The patch of the target covered by the binder is a strand-rich face, where aromatic and greasy side chains sit among lysines and acidic residues, with loops at its edges. The target is the penicillin-binding C-terminal domain-containing protein from a Verrucomicrobiota bacterium. Structures and outcomes alike were computed, not measured, so real binding may differ.

Target sequence: MPRKLPPPFLPGTAAEFVARSGNVPRITSPSSEREILLTSANTIPLQAKADADVREIYWFAGKTFIGKGPPQEVVSWKASAGQYELIALDDHGRSASSAITVQ

Starting binder sequence: SARLLRLLRSVLEQGHDKEDFVEIFLIFLRANPNPTAYAPTIYDIMREFLSSREMRQLRKLFRKFLRSEPPHVRRKFRRYFRELRRLRRKERQ

Structure prediction before any mutation:
């Protein structure tokens, strides 16, 4: 028997029963258009908008982890030509995806 | 949750830094109300790609990173780790 009752409104203690508030990240670069031309450096800038509670975005192309960074910063993706499912995962477990084609 | 498990597998499969795996695993702990239910699945994934030495390295990293987590996340990890130890003992028998 604990000697004191848990406080009813501690941050983070009730989050598992509350409907998840907050938006999935919105991928703003690359564009949702399906065709991306590689530059001579073969890099694609990755960027997403996110809610104020997000400190980090983790980026994946299919099963490949690309890199991470805060929402305001661009993550550079060294890509080959191909078709990919690009995934942006925030540090709260929310995620968004975009089908992209790189040429 | 299924996407997060696939992403956890892919980080291990590609041999990325163990710190990246720890960070994504902590995201899974924050987002999942009962991560212990996934312990057999995650254990199988970890065993597929990691040596015993690498598992010990991960435990040290988890200890470091958990210091920044709220108590409820730390409790989830402790329950998960107890289940992991139980599965390892059962496998040896």
């Amino acid at each position: 028997m604990p000697r004191k009752l848990p406080p009813p409104f501690l941050p983070g203690t009730a989050a598992e029963f509350v409907a998840r508030s907050g938006n999935v990240p919105r991928i703003t670069s690359p564009s949702s258009e399906r065709e991306i031309l590689l530059t001579s450096a073969n890099t694609i800038p990755l960027q997403a908008k996110a809610d104020a509670d997000v400190r980090e975005i983790y980026w994946f192309a299919g099963k490949t982890f690309i890199g991470k960074g805060p929402p305001q910063e661009v993550v550079s993706w060294k890509a080959s030509a191909g078709q990919y499912e690009l995934i942006a995962l925030d540090d709260h477990g929310r995620s968004a995806s975009s089908a992209i084609t790189v040429q | 949750s299924a996407r997060l498990l696939r992403l956890l597998r892919s980080v291990l499969e590609q041999g990325h830094d163990k710190e990246d795996f720890v960070e994504i695993f902590l995201i899974f702990l924050r987002a999942n109300p009962n991560p212990t239910a996934y312990a057999p699945t995650i254990y199988d994934i970890m065993r597929e790609f990691l040596s015993s030495r690498e598992m010990r390295q991960l435990r040290k990293l988890f200890r470091k990173f958990l210091r920044s987590e709220p108590p409820h996340v730390r409790r989830k990890f402790r329950r998960y780790f107890r289940e992991l130890r139980r599965l390892r003992r059962k496998e040896r028998q």

In the starting design, two binder helices made the contacts. On helix 1, Leu4 packed against target Leu89 and Leu7 against target Phe60, while Arg3 paired with target Glu85. On helix 2, Ile24 and Ile27 lay against target Tyr58, Glu23 and Asp20 formed salt bridges with target Lys68, and Arg30 hydrogen-bonded to the backbone of target Asp91. The loop residue His16 met target Phe65. This design was the first current lead.

## Leu4→Ile and His16→Met

This candidate changed helix 1 and the loop after it, and was predicted to bind more weakly; the starting design stayed the current lead. Ile4 still packed on target Leu89 and also reached Gly93, while Met16 kept the contact of His16 with target Phe65. The contacts therefore do not explain the loss.

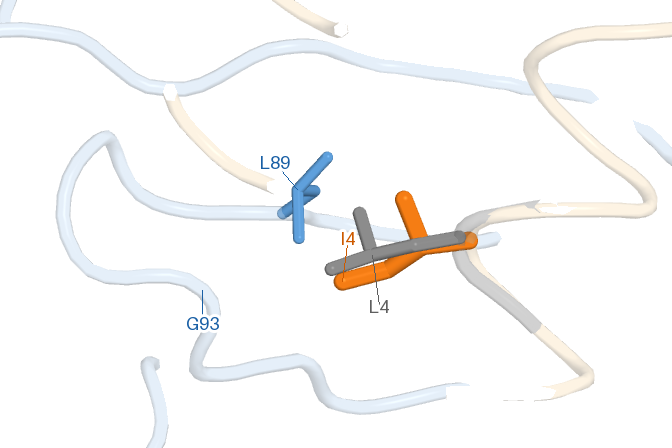
Binder Leu4→Ile near target Leu89 and Gly93, with the old side chain gray, the new one orange and target residues blue. Here and below, any dashes link polar atoms that lie close in one sampled model; some don't hold up in repeat predictions, and the text doesn't count them.

## Leu4→Trp and Gln14→Asn

With these two helix 1 substitutions, predicted binding was stronger, and the candidate became the current lead. Trp4 packed on target Leu89 and Gly93, where Leu4 had touched only Leu89. Asn14 kept the hydrogen bond of Gln14 to the backbone of target Lys63 and its packing on Thr64. Binder Val11 and Ile24 gained contact with target Phe65, though Ser10 lost its hydrogen bond to the Lys63 backbone. The added nonpolar contact probably helped, but the two substitutions were not separated.

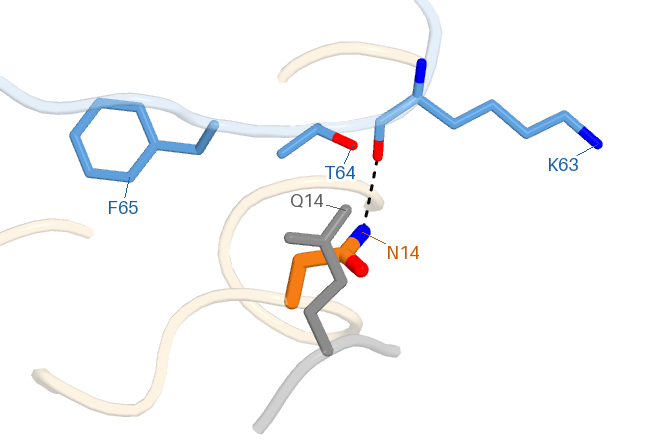
Binder Gln14→Asn beside target Lys63, Thr64 and Phe65.

## Leu7→Val, Ser10→Asn and Glu23→Arg

The modelled interface deteriorated sharply with this trio, and the current lead was kept. Leu7 had packed on target Phe60, Ser10 on Lys63 and Thr64, and Glu23 had bonded to Tyr58 and Lys68. The model gave no dependable placement for the new side chains. Arg23 would put a positive charge where Glu23 had paired with target Lys68, a likely part of the problem.

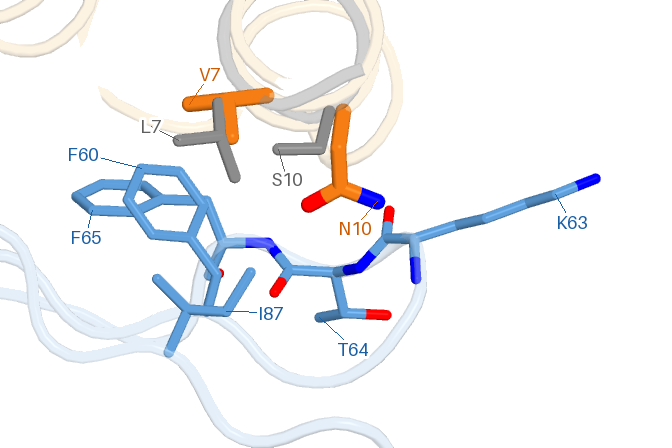
Binder Leu7→Val and Ser10→Asn, laid onto the earlier pose, near target Phe60, Lys63, Thr64, Phe65 and Ile87.

## Leu7→Phe, Asp20→Ser and Ile27→Tyr

This candidate was predicted to bind much more weakly, so the current lead did not change. Before, Leu7 packed on target Phe60, Asp20 touched Phe65 and paired with Lys68, and Ile27 lay against Tyr58 and Asp91. The new pose was too uncertain to read. Ser20 has no charge to offer Lys68, and the larger rings at 7 and 27 may have fitted poorly, but the shares of blame are unknown.

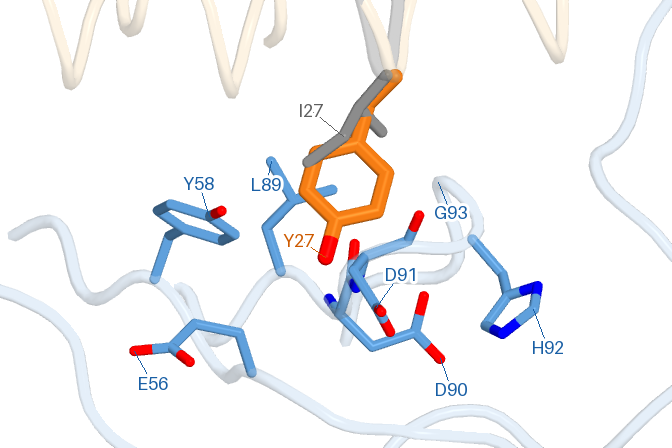
Binder Ile27→Tyr, laid onto the earlier pose, among target Glu56, Tyr58, Leu89, Asp90, Asp91, His92 and Gly93.

## Leu7→Ala and Ala31→Gln

Shortening Leu7 and lengthening Ala31 was predicted to diminish binding greatly, and the current lead stood. Leu7 had supplied the packing on target Phe60, whereas Ala31, on helix 2, had only grazed His92 and Gly93. No reliable pose emerged for the candidate. Ala7 is probably too small to replace the nonpolar contact of Leu7.

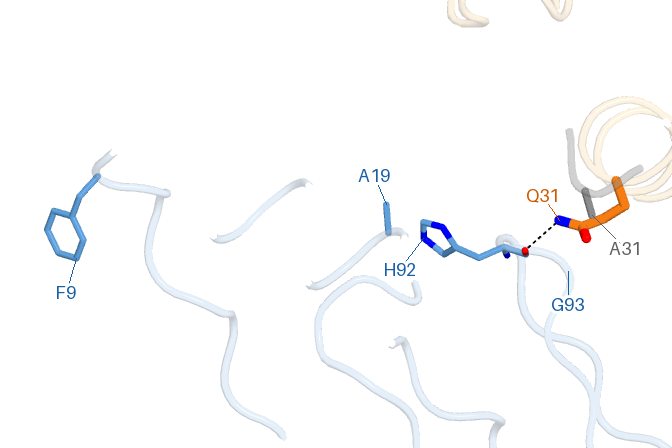
Binder Ala31→Gln near target Phe9, Ala19, His92 and Gly93.

## Asn14→Leu and Ile27→Arg

Predicted binding was far weaker with this pair, which was set aside. Asn14 had hydrogen-bonded to the backbone of target Lys63 and packed on Thr64; leucine's side chain cannot make such a bond. Ile27 had packed on target Tyr58 and Asp91, and arginine brought a charge to that partly greasy spot. Either change could have done the harm, and the uncertain pose does not settle it.

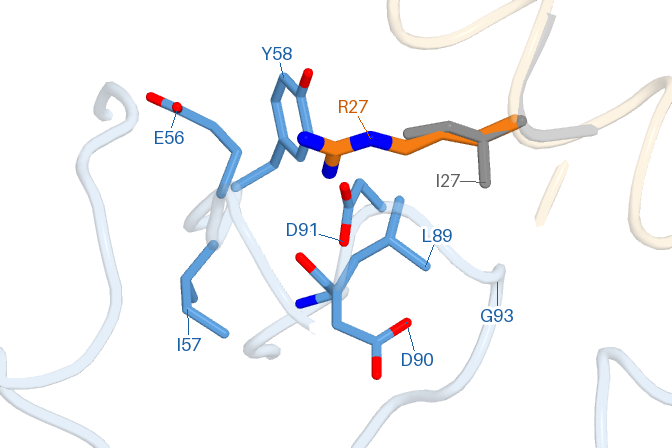
Binder Ile27→Arg, laid onto the earlier pose, near target Glu56, Ile57, Tyr58, Leu89, Asp90, Asp91 and Gly93.

## Arg6→Gln, Glu23→Leu and Ala31→Tyr

The modelled interface deteriorated by a wide margin, and the current lead was retained. Arg6 had bonded to the backbone of target Gly62 and paired with Glu85; Gln6 held no steady contact. Leu23 only brushed target Tyr58 and Lys68, losing the hydrogen bond and salt bridge of Glu23. Tyr31 did pack on target His92, but the pose shifted and Arg30 lost its bond to the Asp91 backbone. The lost polar and charged contacts probably outweighed the new packing.

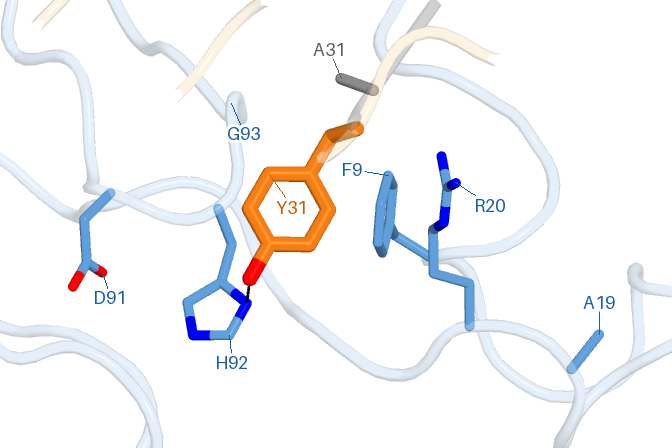
Binder Ala31→Tyr near target Phe9, Ala19, Arg20, Asp91, His92 and Gly93.

## Glu23→Asp and Ile24→Met

These neighbouring helix 2 substitutions were predicted to diminish binding severely; the current lead remained. Glu23 had held target Tyr58 and Lys68, and Ile24 had packed on Tyr58, Phe60 and Phe65. Aspartate keeps the negative charge but is shorter, which may have weakened its reach to Lys68. The effect of Met24 cannot be separated, and the new contacts were not modelled reliably.

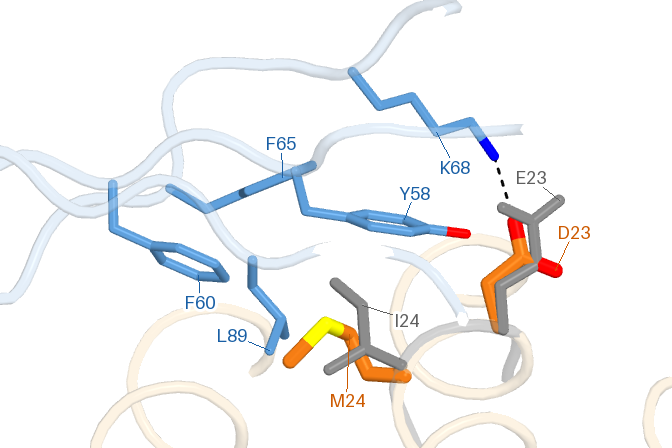
Binder Glu23→Asp and Ile24→Met beside target Tyr58, Phe60, Phe65, Lys68 and Leu89.

## Arg9→Ala, Ser10→Gly and Ile27→Ala

This candidate was predicted to bind more weakly, and the current lead was unchanged. Arg9 had no steady contact before or after. Gly10 kept only a trace of Ser10's packing on target Lys63, and Ala27 held Asp91 but lost Tyr58. In the shifted pose, Glu13 gained a salt bridge with target Lys63 and Ala31 packed on Gly93, while Asn14 lost its hydrogen bond to the Lys63 backbone. Smaller side chains at 10 and 27 probably left less packing.

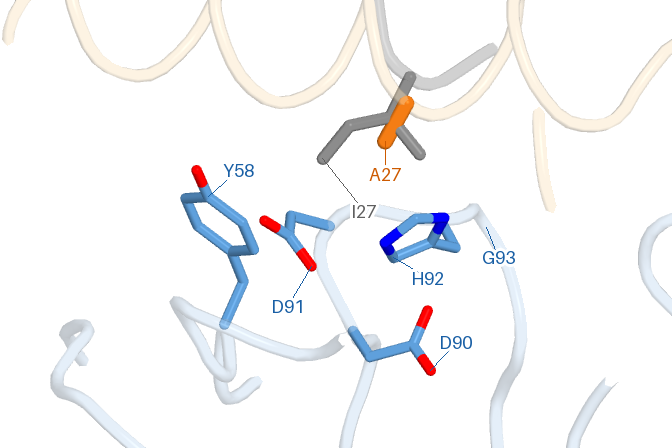
Binder Ile27→Ala near target Tyr58, Asp90, Asp91, His92 and Gly93.

## Ile27→Ala and Glu69→Leu

Here predicted binding was much weaker, and the current lead carried on. Ile27 had packed on target Tyr58 and Asp91, while Glu69 lay in a loop without steady target contact. The loss of nonpolar bulk at 27 is a plausible cause, but the pose was unreliable and a contribution from Leu69 cannot be excluded.

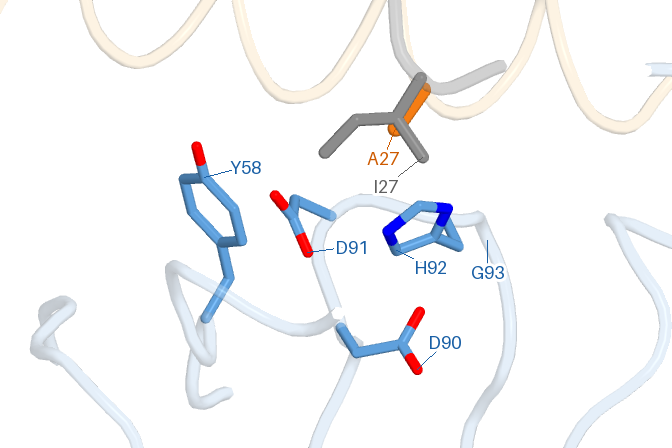
Binder Ile27→Ala, laid onto the earlier pose, with target Tyr58, Asp90, Asp91, His92 and Gly93.

## Arg6→Gln, Arg30→Gln and Ala31→Leu

The trio was predicted to bind far more weakly, leaving the current lead in place. Gln6 kept the hydrogen bond to the backbone of target Gly62 but, being uncharged, lost the salt bridge with Glu85. Gln30 gave up Arg30's bond to the Asp91 backbone and merely skimmed Glu16 and Phe17. Leu31 gained packing on target Phe17 and Ala19, while Arg3 lost its hydrogen bond to Ser95. Lost polar contacts are the likelier explanation.

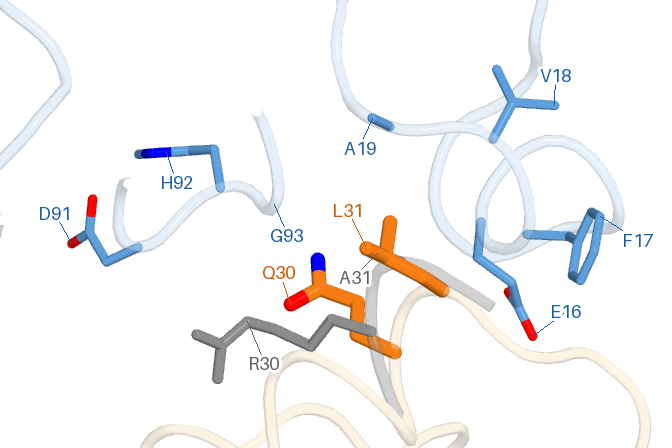
Binder Arg30→Gln and Ala31→Leu near target Glu16, Phe17, Val18, Ala19, Asp91, His92 and Gly93.

## Ala2→Tyr, Asp20→Ile and Glu91→Ala

This candidate was predicted to boost binding and became the current lead. Tyr2, replacing a residue without steady contact, packed on target Phe9, Leu10 and Pro11 and hydrogen-bonded to the backbone of Phe9 and Leu10. Ile20 gave up Asp20's salt bridge with Lys68 but still packed on Phe65 and Lys68. Residue 91 touched nothing in either form. As the pose shifted, Ile24 traded target Phe65 for Leu89, Val11 also left Phe65, and Arg30 lost its bond to the Asp91 backbone. The new packing probably paid for these losses, though the substitutions came together.

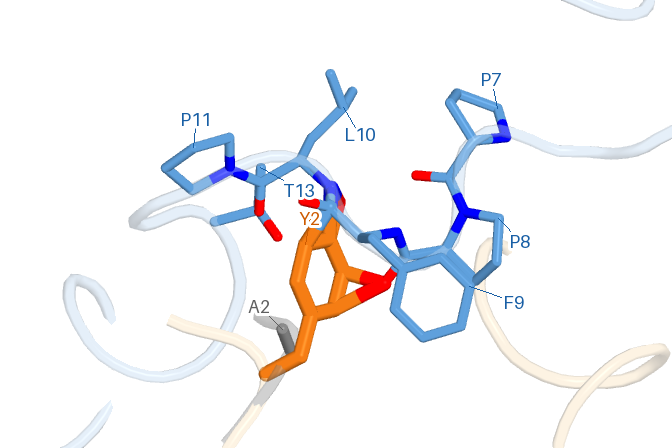
Binder Ala2→Tyr, with the old binder laid onto the new pose, near target Pro7, Pro8, Phe9, Leu10, Pro11 and Thr13.

## Ile27→Ala, Asn34→Gln and Phe62→Ala

The modelled interface deteriorated heavily, and the current lead held its place. Ala27 kept target Asp91 and His92 but lost the packing of Ile27 on Tyr58, probably for want of size. Asn34 and Phe62 had no steady target contact before or after, so any effect of theirs does not show in the contacts. The pose shifted; Arg30 regained its bond to the Asp91 backbone, and Tyr2 lost Pro11.

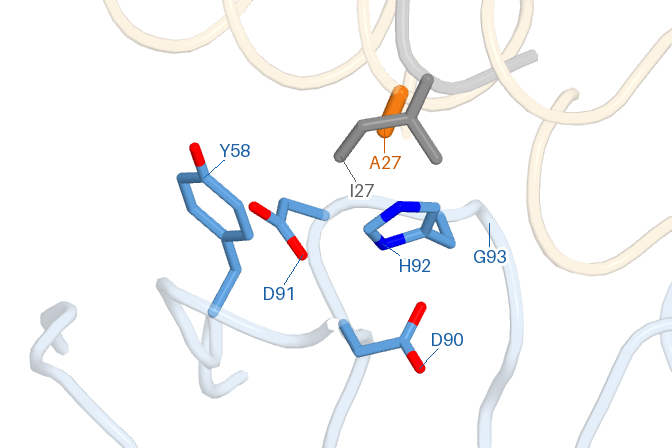
Binder Ile27→Ala beside target Tyr58, Asp90, Asp91, His92 and Gly93.

## Ile20→Val and Glu23→Gln

Predicted binding was weaker with this helix 2 pair, and the current lead stayed. Val20 still packed on target Phe65 and Lys68 and added Tyr58. Gln23 kept the hydrogen bond and packing on Tyr58, but without a charge it lost the salt bridge with Lys68, a likely cost. The shifted pose gave Arg3 a salt bridge with target Glu85, yet both Arg3 and Leu7 lost Ile87.

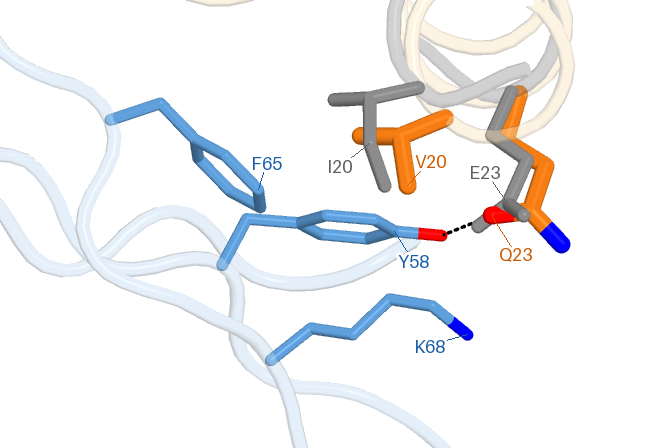
Binder Ile20→Val and Glu23→Gln near target Tyr58, Phe65 and Lys68.

## Trp4→Ile, His16→Thr and Ile24→Val

With these three substitutions, the modelled interface improved, and the candidate became the current lead. In the preceding lead's pose, Trp4 and His16 had no steady target contact; now Ile4 packed on target Leu89 and Thr16 on Phe65. Val24 kept Leu89 but lost Tyr58 and Phe60. Arg30 regained its bond to the Asp91 backbone, while Tyr2 lost Pro11. Smaller side chains may have suited this shifted pose better, but no single one can be credited.

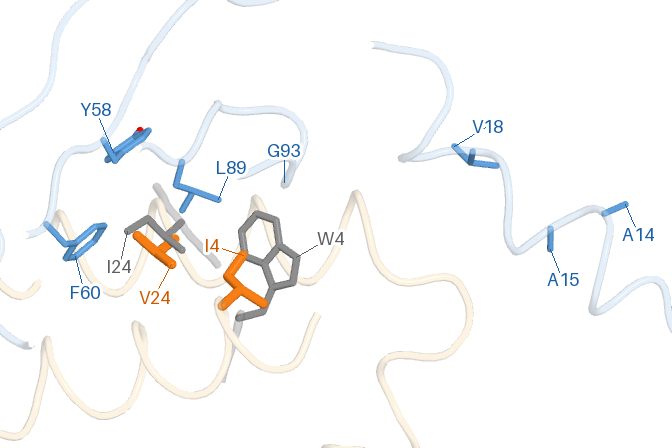
Binder Trp4→Ile and Ile24→Val near target Ala14, Ala15, Val18, Tyr58, Phe60, Leu89 and Gly93.

## Arg3→Met, Leu7→Phe and Glu13→Ala

This helix 1 trio was predicted to bind much more weakly, and the current lead was kept. Met3 still packed on target Ile87 but lost Arg3's hydrogen bonds to Ser95 and Ser97. Ala13 lost the salt bridge of Glu13 with Lys63. Phe7 touched the same residues as Leu7: Phe60, Ile87 and Leu89. Ser10 gained a bond to the Lys63 backbone, but Ile4 lost Leu89. The missing polar and charged contacts probably mattered most.

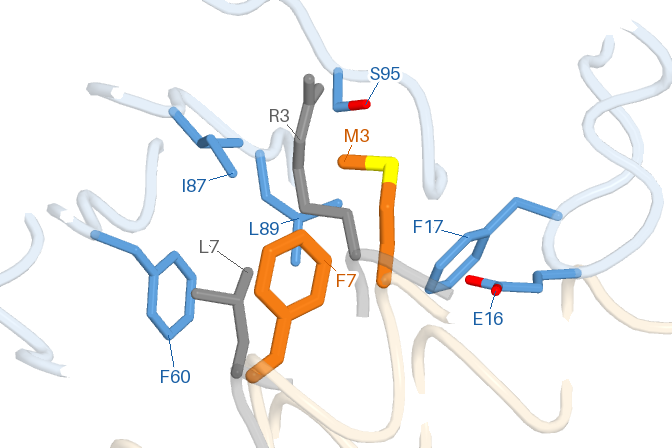
Binder Arg3→Met and Leu7→Phe, with the old binder laid onto the new pose, near target Glu16, Phe17, Phe60, Ile87, Leu89 and Ser95.

## The resulting design

The best design was the candidate with Ile4, Thr16 and Val24, which also carried Tyr2, Asn14, Ile20 and Ala91 from earlier leads. It was predicted to bind far more tightly than the starting design. Tyr2 was no longer among its main contacts.

Final binder sequence: SYRILRLLRSVLENGTDKEIFVEVFLIFLRANPNPTAYAPTIYDIMREFLSSREMRQLRKLFRKFLRSEPPHVRRKFRRYFRELRRLRRKARQ

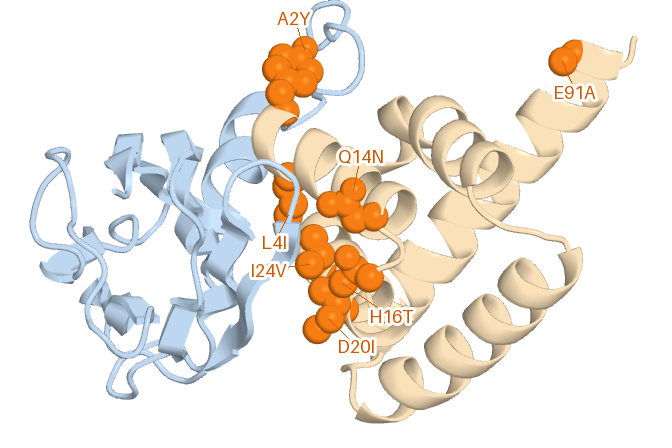
The whole final complex, with the target pale blue, the binder pale orange and side chains that differ from the start shown as orange spheres.

## What this target wants from a binder

The predictions favor a nonpolar core across both helices. Leu7 faces target Phe60, Ile87 and Leu89, and Ile27 packs on Tyr58 and Asp91; every replacement tried at either position came with weaker predicted binding, though always alongside other changes. Medium-sized nonpolar residues also serve at 4, 20 and 24, but position 4 depends on its surroundings: isoleucine appeared in both a weaker and a stronger candidate.

Around that core, the predictions favor matched charge and polarity. Glu23 suits target Tyr58 and Lys68, and no substitute tried there accompanied a gain. Arg3 and Arg6 suit the serines and Glu85, Glu13 suits Lys63, and Asn14 can bond to the Lys63 backbone. Arg30's bond to the Asp91 backbone seems useful but not essential, since one lead improved without it.

What to avoid, on this evidence, is trimming Ile27 to alanine, putting a positive charge opposite Lys68, or giving up the charges at 6 and 23 for a little extra packing. Enlarging Ala31 never accompanied a gain either, though it was never tested alone.